# Reshaping a minibinder against primosomal replication protein N

We began with a largely helical minibinder of 94 residues, and with no clear idea of how it sat, because the modelling could not place it reliably on its target. That target was primosomal replication protein N from a Gammaproteobacteria bacterium.

The target sequence: MVVNPGNGGQPDNQLVLTGQLLKSAEVRTTPAGIPIARFVIAHQSRRSEAGQVRDVECRMSVVASGQALSAAVRQQPPGTWLKVTGFLSRAGYRAPDLRVALHALKIETVEIPVE

The starting binder: GDIDDLSPEELRRLRRRFRRNLRRLIRDYKEFPEWLRRKLKNSDKMIDKLFDKLLKKYGKKFVENFLEVIDEGNYYGVDGELQEYLAIFEEVLQ

The predicted pose of the binder on its target:
């Protein structure tokens, strides 16, 4: 019996984050011809935590690999709201263990109601 | 690209940057290919030969892109792209 190819029995690693594109994505092509877009989204929201409402903000480095994902962000001007679904990984071989990037599996432009 | 796009000072700076970062990568990157590590580890001349061949065959942009992958930590998802570069380095030196 072939095992379901979905998550493949791997531990969960999923993050969904919506934020505004800070600058146009930087797109580079690997030697094998794979486009990779790199960009940062700025998240802002209000959250209830332990019964208290507070402003929350963060900036997240995002990597979009491959033709479809890189194209999805490449045409977007700064300020566009993007909903990114993906997984976290360490930023690079020399990065501190806690510095991570969001590897995109899906990128959607969205309309965000700001309170 | 075109070597005429680099002044002598820019070329020297790019060569130093390439040598410095490649040495650091050889030392610190556990998945560095062993044949390539042995070939380059203690030989500035071999590193310089590699640099010259890469620049001539692929141009300055190729070298700059490699260094950006290394230097800025911008190669998210990253061992694949880095291994692509290192495979090319092996090919150039064989």
């Amino acid at each position: 019996m072939v095992v379901n190819p979905g998550n493949g029995g791997q531990p969960d690693n999923q993050l969904v984050l919506t934020g505004q594109l800070l600058k146009s994505a930087e797109v580079r092509t690997t030697p094998a011809g794979i486009p990779i877009a790199r960009f940062v989204i700025a998240h802002q929201s209000r959250r209830s935590e332990a019964g208290q409402v507070r402003d929350v903000e963060c900036r997240m480095s995002v990597v979009a690999s491959g033709q479809a994902l890189s194209a999805a962000v490449r045409q977007q001007p700064p300020g566009t709201w993007l909903k990114v679904t993906g997984f976290l990984s360490r930023a690079g071989y020399r990065a501190p263990d806690l510095r991570v990037a969001l590897h995109a599996l899906k990128i959607e432009t969205v309309e965000i109601p700001v309170e | 690209g075109d070597i005429d796009d680099l002044s002598p000072e820019e070329l020297r700076r790019l060569r130093r940057r390439f040598r410095r970062n490649l040495r650091r990568l050889i030392r610190d990157y556990k998945e560095f290919p062993e044949w390539l590590r042995r070939k380059l580890k203690n030989s500035d001349k071999m590193i310089d030969k590699l640099f010259d061949k890469l620049l001539k065959k692929y141009g300055k942009k190729f070298v700059e892109n490699f260094l950006e992958v290394i230097d800025e930590g911008n190669y998210y998802g990253v061992d694949g792209e880095l291994q692509e570069y290192l495979a090319i380095f092996e090919e150039v030196l064989q």

Every structure and binding effect described here was a computational prediction, not a measurement. Each mutant was built from the best binder so far, the incumbent, and compared with it.

## 1. Tyr76 to Trp, Glu81 to Leu

For Tyr76 to Trp in a loop and Glu81 to Leu in helix 5, the predicted binding outlook was neutral. Both substitutions added hydrophobic character, but the binder still had no dependable placement. The starting design stayed.

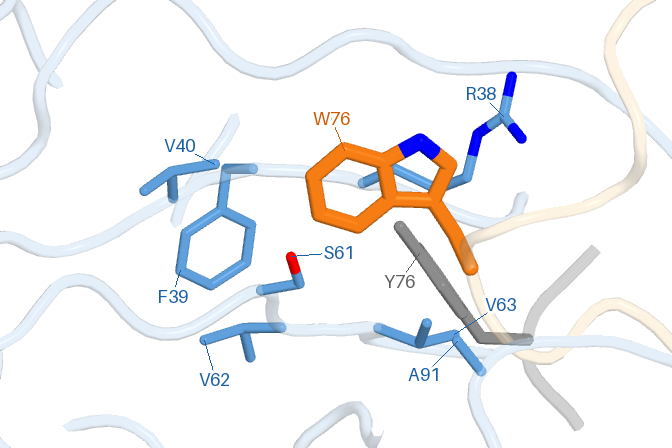
Tyr76 to Trp near target Arg38, Phe39, Val40 and Ser61, with the old side chain gray, the new one orange and target residues blue. Here and below, any dashes link polar atoms that lie close in one sampled model; the text follows the consensus of the predictions, so the two can differ.

## 2. Tyr85 to Val, Ile88 to Val

Tyr85 to Val with Ile88 to Val, against the incumbent: the predicted advantage went to the incumbent. Both helix 5 side chains shrank, but without a trustworthy complex we could not point to a lost contact.

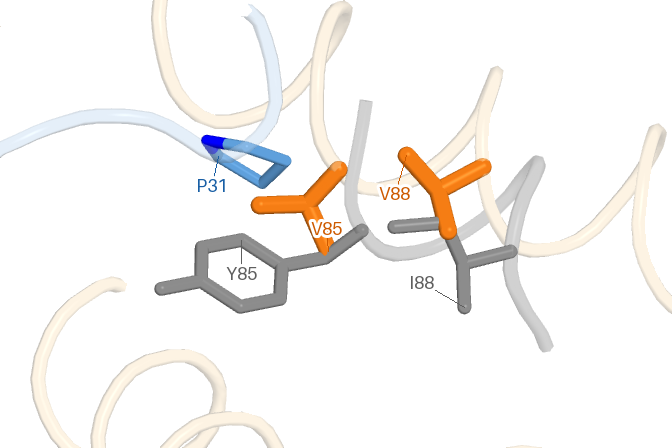
Tyr85 to Val and Ile88 to Val, with target Pro31.

## 3. Glu84 to Tyr

Benchmarked against the incumbent, the Glu84 to Tyr mutant ranked lower for predicted binding. An acid on helix 5 became a neutral aromatic. The placement remained uncertain, so contacts offered no explanation.

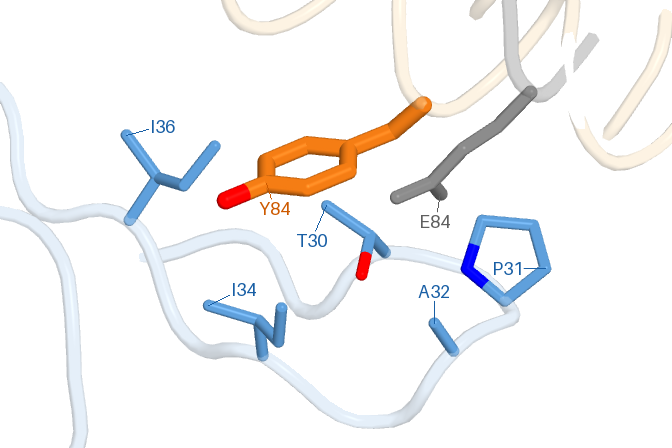
Glu84 to Tyr, with target Thr30, Pro31, Ala32, Ile34 and Ile36.

## 4. Glu68 to Lys, Tyr76 to Trp, Gly77 to Lys

With Glu68 to Lys in helix 4, plus Tyr76 to Trp and Gly77 to Lys in the following loop, the binder was predicted to rank below the incumbent. It became more positive and still found no settled position. We could not separate the three effects.

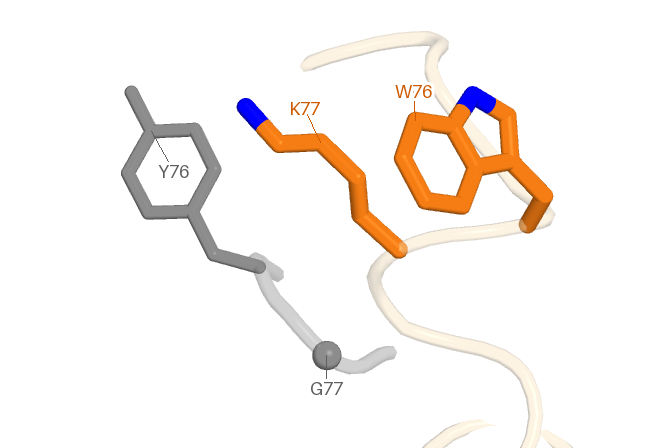
Tyr76 to Trp and Gly77 to Lys, with the old binder laid onto the new pose and no target residue near enough to draw.

## 5. Gly73 to Ala, Asn74 to Glu

For Gly73 to Ala and Asn74 to Glu, late in helix 4, the predicted binding outlook was positive. Now we had a credible complex. Ala73 lay against the target's Gly92, Tyr93 and Arg94 loop, hydrogen bonding backbone to backbone. Glu74 formed a salt bridge and a backbone hydrogen bond with target Arg99.

Alanine may have steadied the helix while glutamate supplied a complementary charge, though neither was tested alone. This mutant became the incumbent.

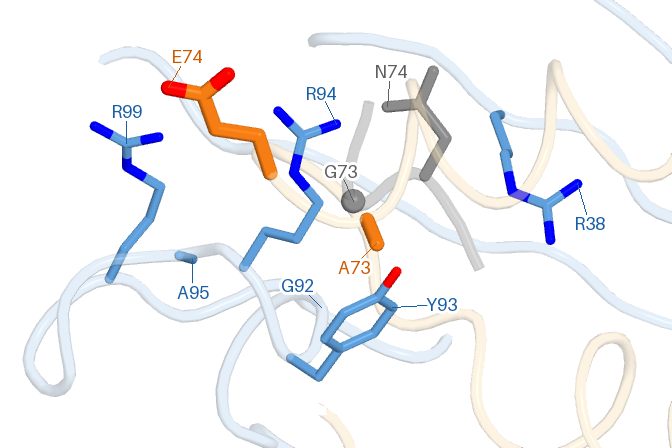
Gly73 to Ala and Asn74 to Glu, with target Gly92, Tyr93, Arg94 and Arg99.

## 6. Asp28 to Glu, Leu82 to Thr

Asp28 to Glu with Leu82 to Thr, against the incumbent, was a predicted tie. Both original residues touched target Tyr93. In helix 1, the longer Glu28 kept that contact and added a salt bridge to target Arg94, while Thr82 in helix 5 lost steady contact. Binder Asp71 also gave up its bridge to Arg94, and Glu74 gained one. Gains and losses perhaps cancelled, and neither substitution was kept.

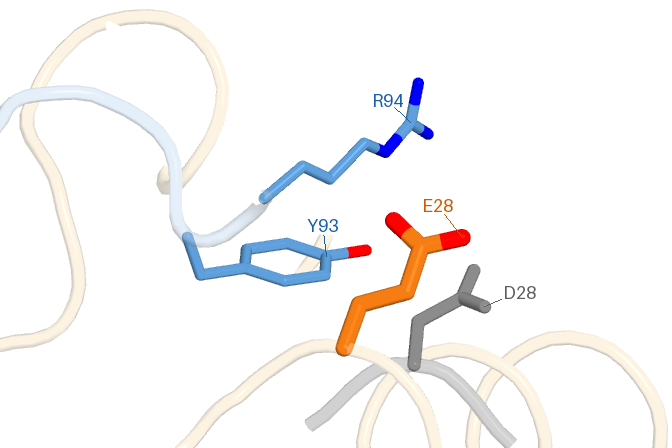
Asp28 to Glu, with target Tyr93 and Arg94.

## 7. Tyr76 to Phe

Benchmarked against the incumbent, the Tyr76 to Phe mutant ranked higher for predicted binding. The tyrosine had rested on target Arg38, Ser61, Val62 and Val63, its backbone bonded to Gly92. Phenylalanine kept all that and also reached target Phe39, while binder Gly77 gained a backbone hydrogen bond to Arg38.

Shedding the hydroxyl probably let the ring settle better against these strands. We carried Phe76 forward.

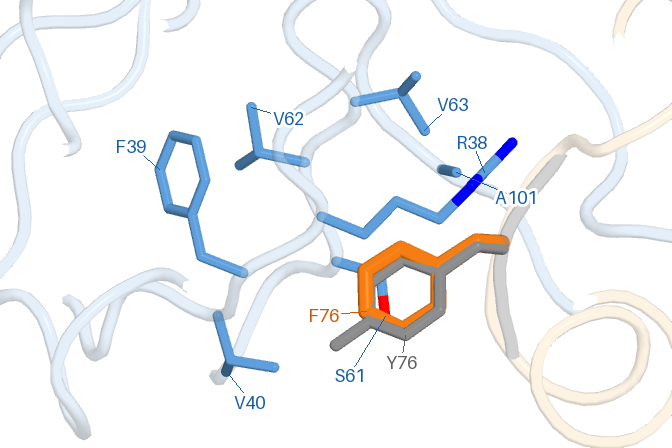
Tyr76 to Phe, with target Arg38, Phe39, Val40, Ser61, Val62 and Val63.

## 8. Glu84 to Gln

With Glu84 to Gln, the binder was predicted to rank below the incumbent. Both side chains lay along target Thr30, Pro31 and Ala32, hydrogen bonding to Thr30 and the Ala32 backbone, so the contacts did not explain it. The missing negative charge may have mattered on this arginine-rich face.

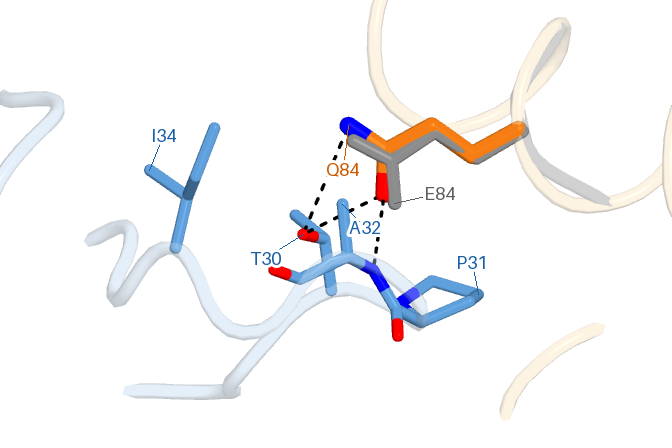
Glu84 to Gln, with target Thr30, Pro31, Ala32 and Ile34.

## 9. Gly77 to Pro

For Gly77 to Pro, the predicted binding outlook was positive. Glycine had offered only its backbone hydrogen bond to target Arg38. Proline preserved it and nestled against target Val63, Ala101 and His103, although binder Phe76 let go of Val63. Binder Val78 also came to touch target Tyr93.

The ring plausibly filled nonpolar space and stiffened the loop. Pro77 joined the incumbent.

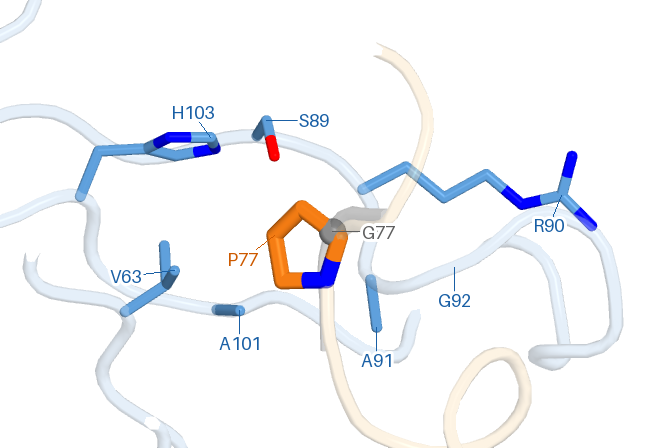
Gly77 to Pro, with target Val63, Ala91, Ala101 and His103.

## 10. Pro77 to Asp

Pro77 to Asp, against the incumbent, gave the incumbent a large predicted advantage. Aspartate touched only target His103, losing Val63, Ala101 and the hydrogen bond to Arg38. This patch apparently preferred a compact nonpolar ring to a charge, despite the arginine nearby.

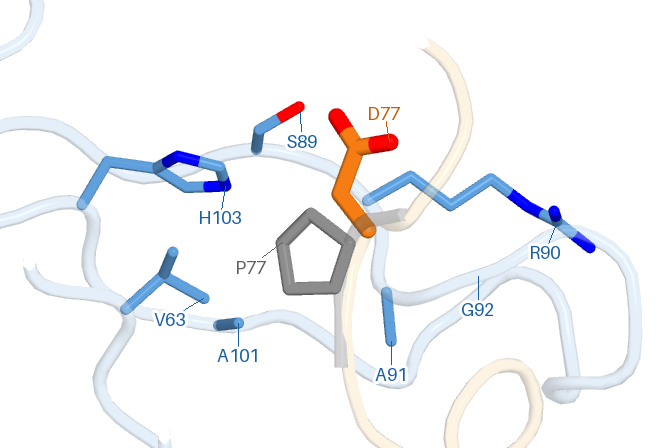
Pro77 to Asp, with target Val63, Ala101 and His103.

## 11. Ile70 to Asp, Glu72 to Tyr, Tyr75 to Glu

Benchmarked against the incumbent, the mutant combining Ile70 to Asp, Glu72 to Tyr and Tyr75 to Glu, all in helix 4, ranked higher for predicted binding. Ile70 had made just a backbone hydrogen bond to target Arg94. Asp70 added close contact and a salt bridge there, plus a hydrogen bond to target Tyr93.

Tyr72 gave up the glutamate's salt bridges to target Arg28 and Arg38, instead lying against both and hydrogen bonding to target Glu26. Glu75 lost the tyrosine's contact with target Arg99 but added a hydrogen bond to Ser61. Binder Glu74 lost its bridge to Arg99. No single substitution could claim the gain, and all three were kept.

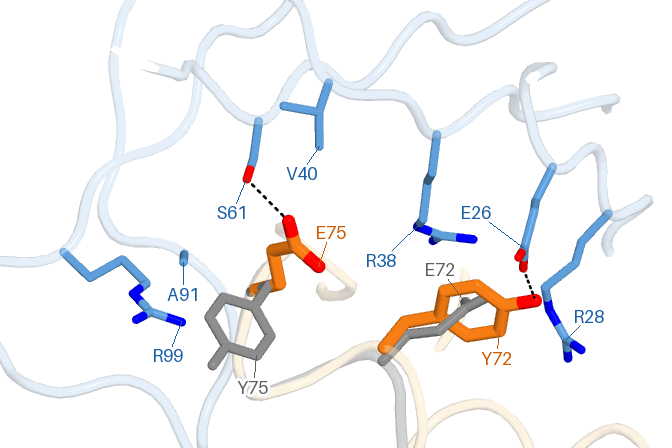
Tyr75 to Glu and Glu72 to Tyr, with target Glu26, Arg28, Arg38, Ser61 and Arg99.

## 12. Asp70 to Asn

With Asp70 to Asn, the binder was predicted to rank below the incumbent. The amide retained the hydrogen bonds to target Tyr93 and Arg94, but lost the salt bridge and close fit with that arginine. Charge therefore seemed to count here, and a new bridge from binder Glu75 to target Arg99 did not make up for it.

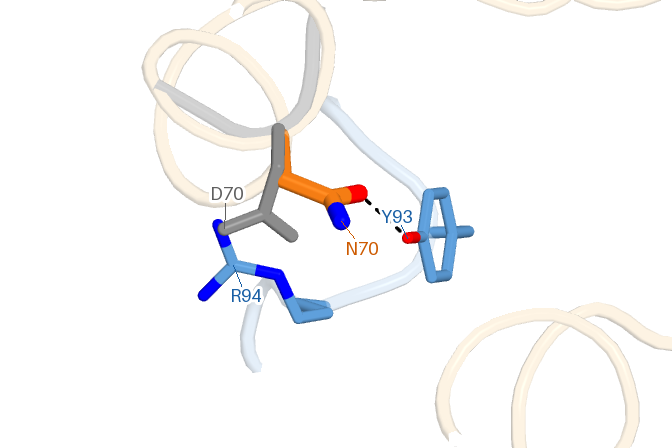
Asp70 to Asn, with target Tyr93 and Arg94.

## 13. Leu25 to Glu, Asp70 to Glu, Phe76 to Ala

For Leu25 to Glu, Asp70 to Glu and Phe76 to Ala, the predicted binding outlook was strongly negative. The binder could no longer be placed with confidence. We had put a charge where helix 1 touched target Tyr93, lengthened the acid at target Arg94 and removed the ring from the target's strands. Any of these could have contributed.

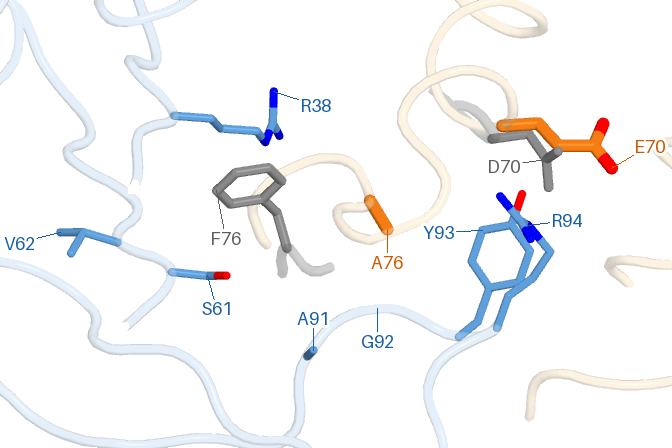
Phe76 to Ala and Asp70 to Glu, with the mutant laid onto the earlier pose, near target Arg38, Ser61, Tyr93 and Arg94.

## 14. Tyr72 to Asp

Tyr72 to Asp, against the incumbent: the predicted advantage lay with the incumbent. Aspartate bridged to target Arg28, but sacrificed the ring's broad contact and placed a negative charge beside target Glu26, where tyrosine had hydrogen bonded. A neutral, polar aromatic seemed better suited to these mixed charges.

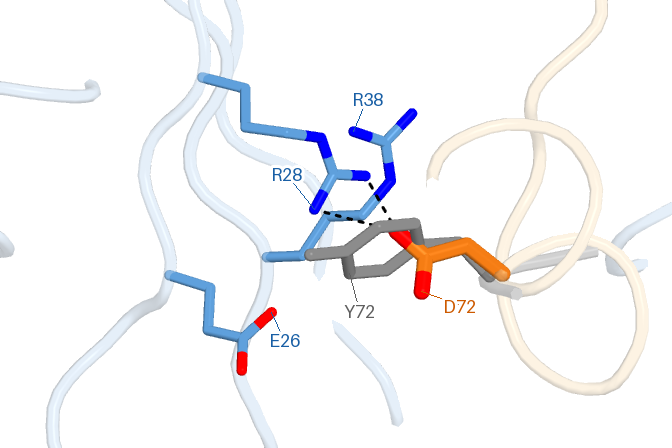
Tyr72 to Asp, with target Glu26, Arg28 and Arg38.

## 15. Asp70 to Leu, Glu75 to Arg, Phe76 to Met

Benchmarked against the incumbent, the mutant with Asp70 to Leu, Glu75 to Arg and Phe76 to Met ranked far lower for predicted binding. Leu70 kept only the backbone bond to target Arg94. Arg75 traded the hydrogen bonds to target Ser61 for a salt bridge to Glu26, and Met76 kept most of the ring's contacts but missed target Val40. The losses probably added up, in unknown shares.

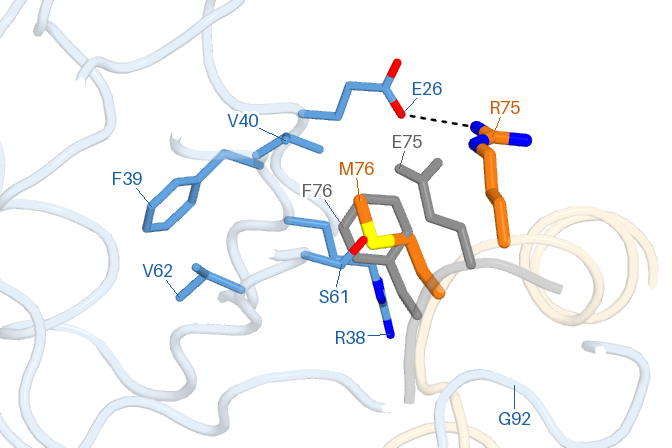
Phe76 to Met and Glu75 to Arg, with target Glu26, Arg38, Val40 and Ser61.

## 16. Glu84 to Lys

With Glu84 to Lys, the binder was predicted to rank far below the incumbent. Lysine touched only target Ala32 and lost the glutamate's hydrogen bonds, while binder Asp70 lost its bridge to target Arg94. Reversing the charge cost more than neutralizing it, consistent with a preference for an acid here.

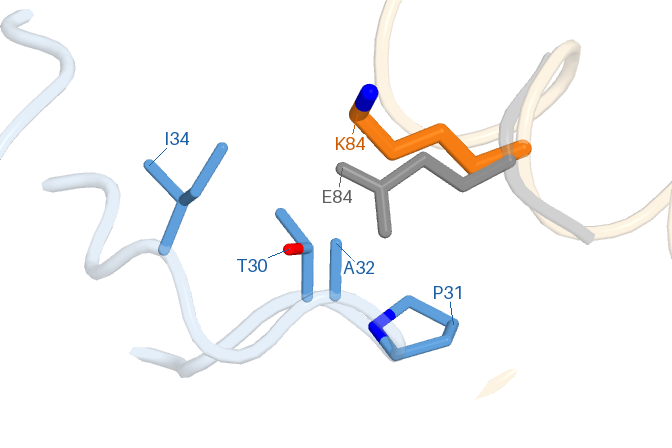
Glu84 to Lys, with target Thr30, Pro31, Ala32 and Ile34.

## 17. Glu81 to Asp

For Glu81 to Asp, the predicted binding outlook was negative. From helix 5, glutamate had bridged to target Arg28 and Arg38 and touched Thr30. Aspartate held only Arg38. Since the charge was unchanged, the shorter reach was the likely cause.

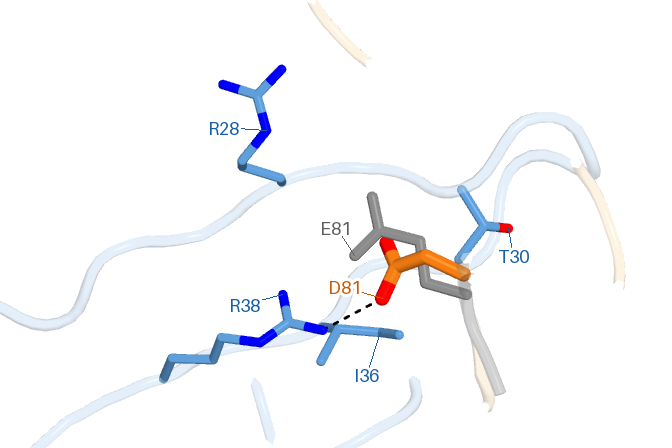
Glu81 to Asp, with target Arg28, Thr30, Ile36 and Arg38.

## 18. Tyr72 to Met, Glu84 to Arg

Tyr72 to Met with Glu84 to Arg, against the incumbent, left the incumbent far ahead in predicted binding. The binder shifted on the target. Met72 touched target Arg28 and Thr30 but lost Glu26 and Arg38, while Arg84 left the Thr30 to Ala32 stretch and merely grazed target Ile34. This echoed the earlier results at both positions, though the two effects could not be separated.

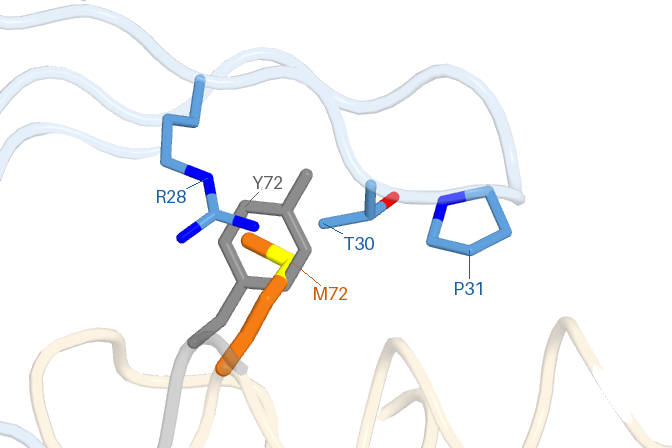
Tyr72 to Met, with the old binder laid onto the new pose, beside target Arg28, Thr30 and Pro31.

## What this target wanted

The best design was mutant 11, carrying Asp70, Tyr72, Ala73, Glu74, Glu75, Phe76 and Pro77. It had a confidently modelled interface and ranked far above the start for predicted binding.

The final sequence: GDIDDLSPEELRRLRRRFRRNLRRLIRDYKEFPEWLRRKLKNSDKMIDKLFDKLLKKYGKKFVENFLEVDDYAEEFPVDGELQEYLAIFEEVLQ

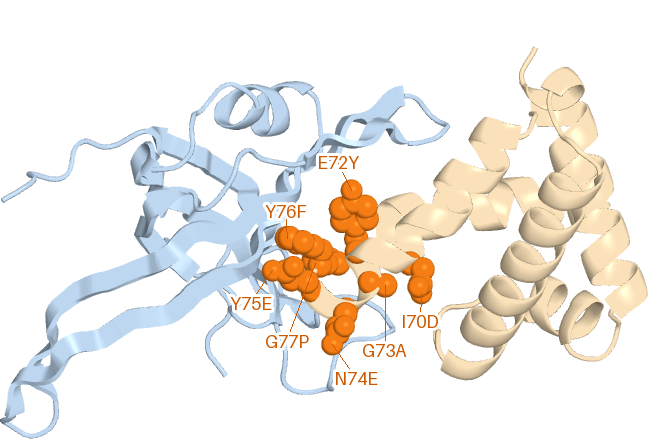
The final complex, target pale blue and binder pale orange, with side chains that differ from the start as orange spheres.

The predictions favored an interface centred on helix 4 and the following loop. Phe76 and Pro77 supplied nonpolar rings against the target's strands, Ala73 paired its backbone with the target's Gly92 to Arg94 loop, and Tyr72 spanned target Glu26, Arg28 and Arg38. Around that core, binder Leu25, Tyr29, Val78 and Leu82 gathered at target Tyr93, and Phe62, Tyr85 and Ile88 met target Pro31.

They also favored well-placed acids: Asp70 and Glu74 at target Arg94, Glu75 at Ser61, the long Glu81 between Arg28 and Arg38, and Glu84 at Thr30 and Ala32. The evidence for Ala73, Glu74 and Glu75 came only from combined substitutions.

By these predictions, the things to avoid were removing the charge at binder positions 70 or 84, making 84 positive, shortening 81, and putting aspartate in place of the rings at 72 or 77.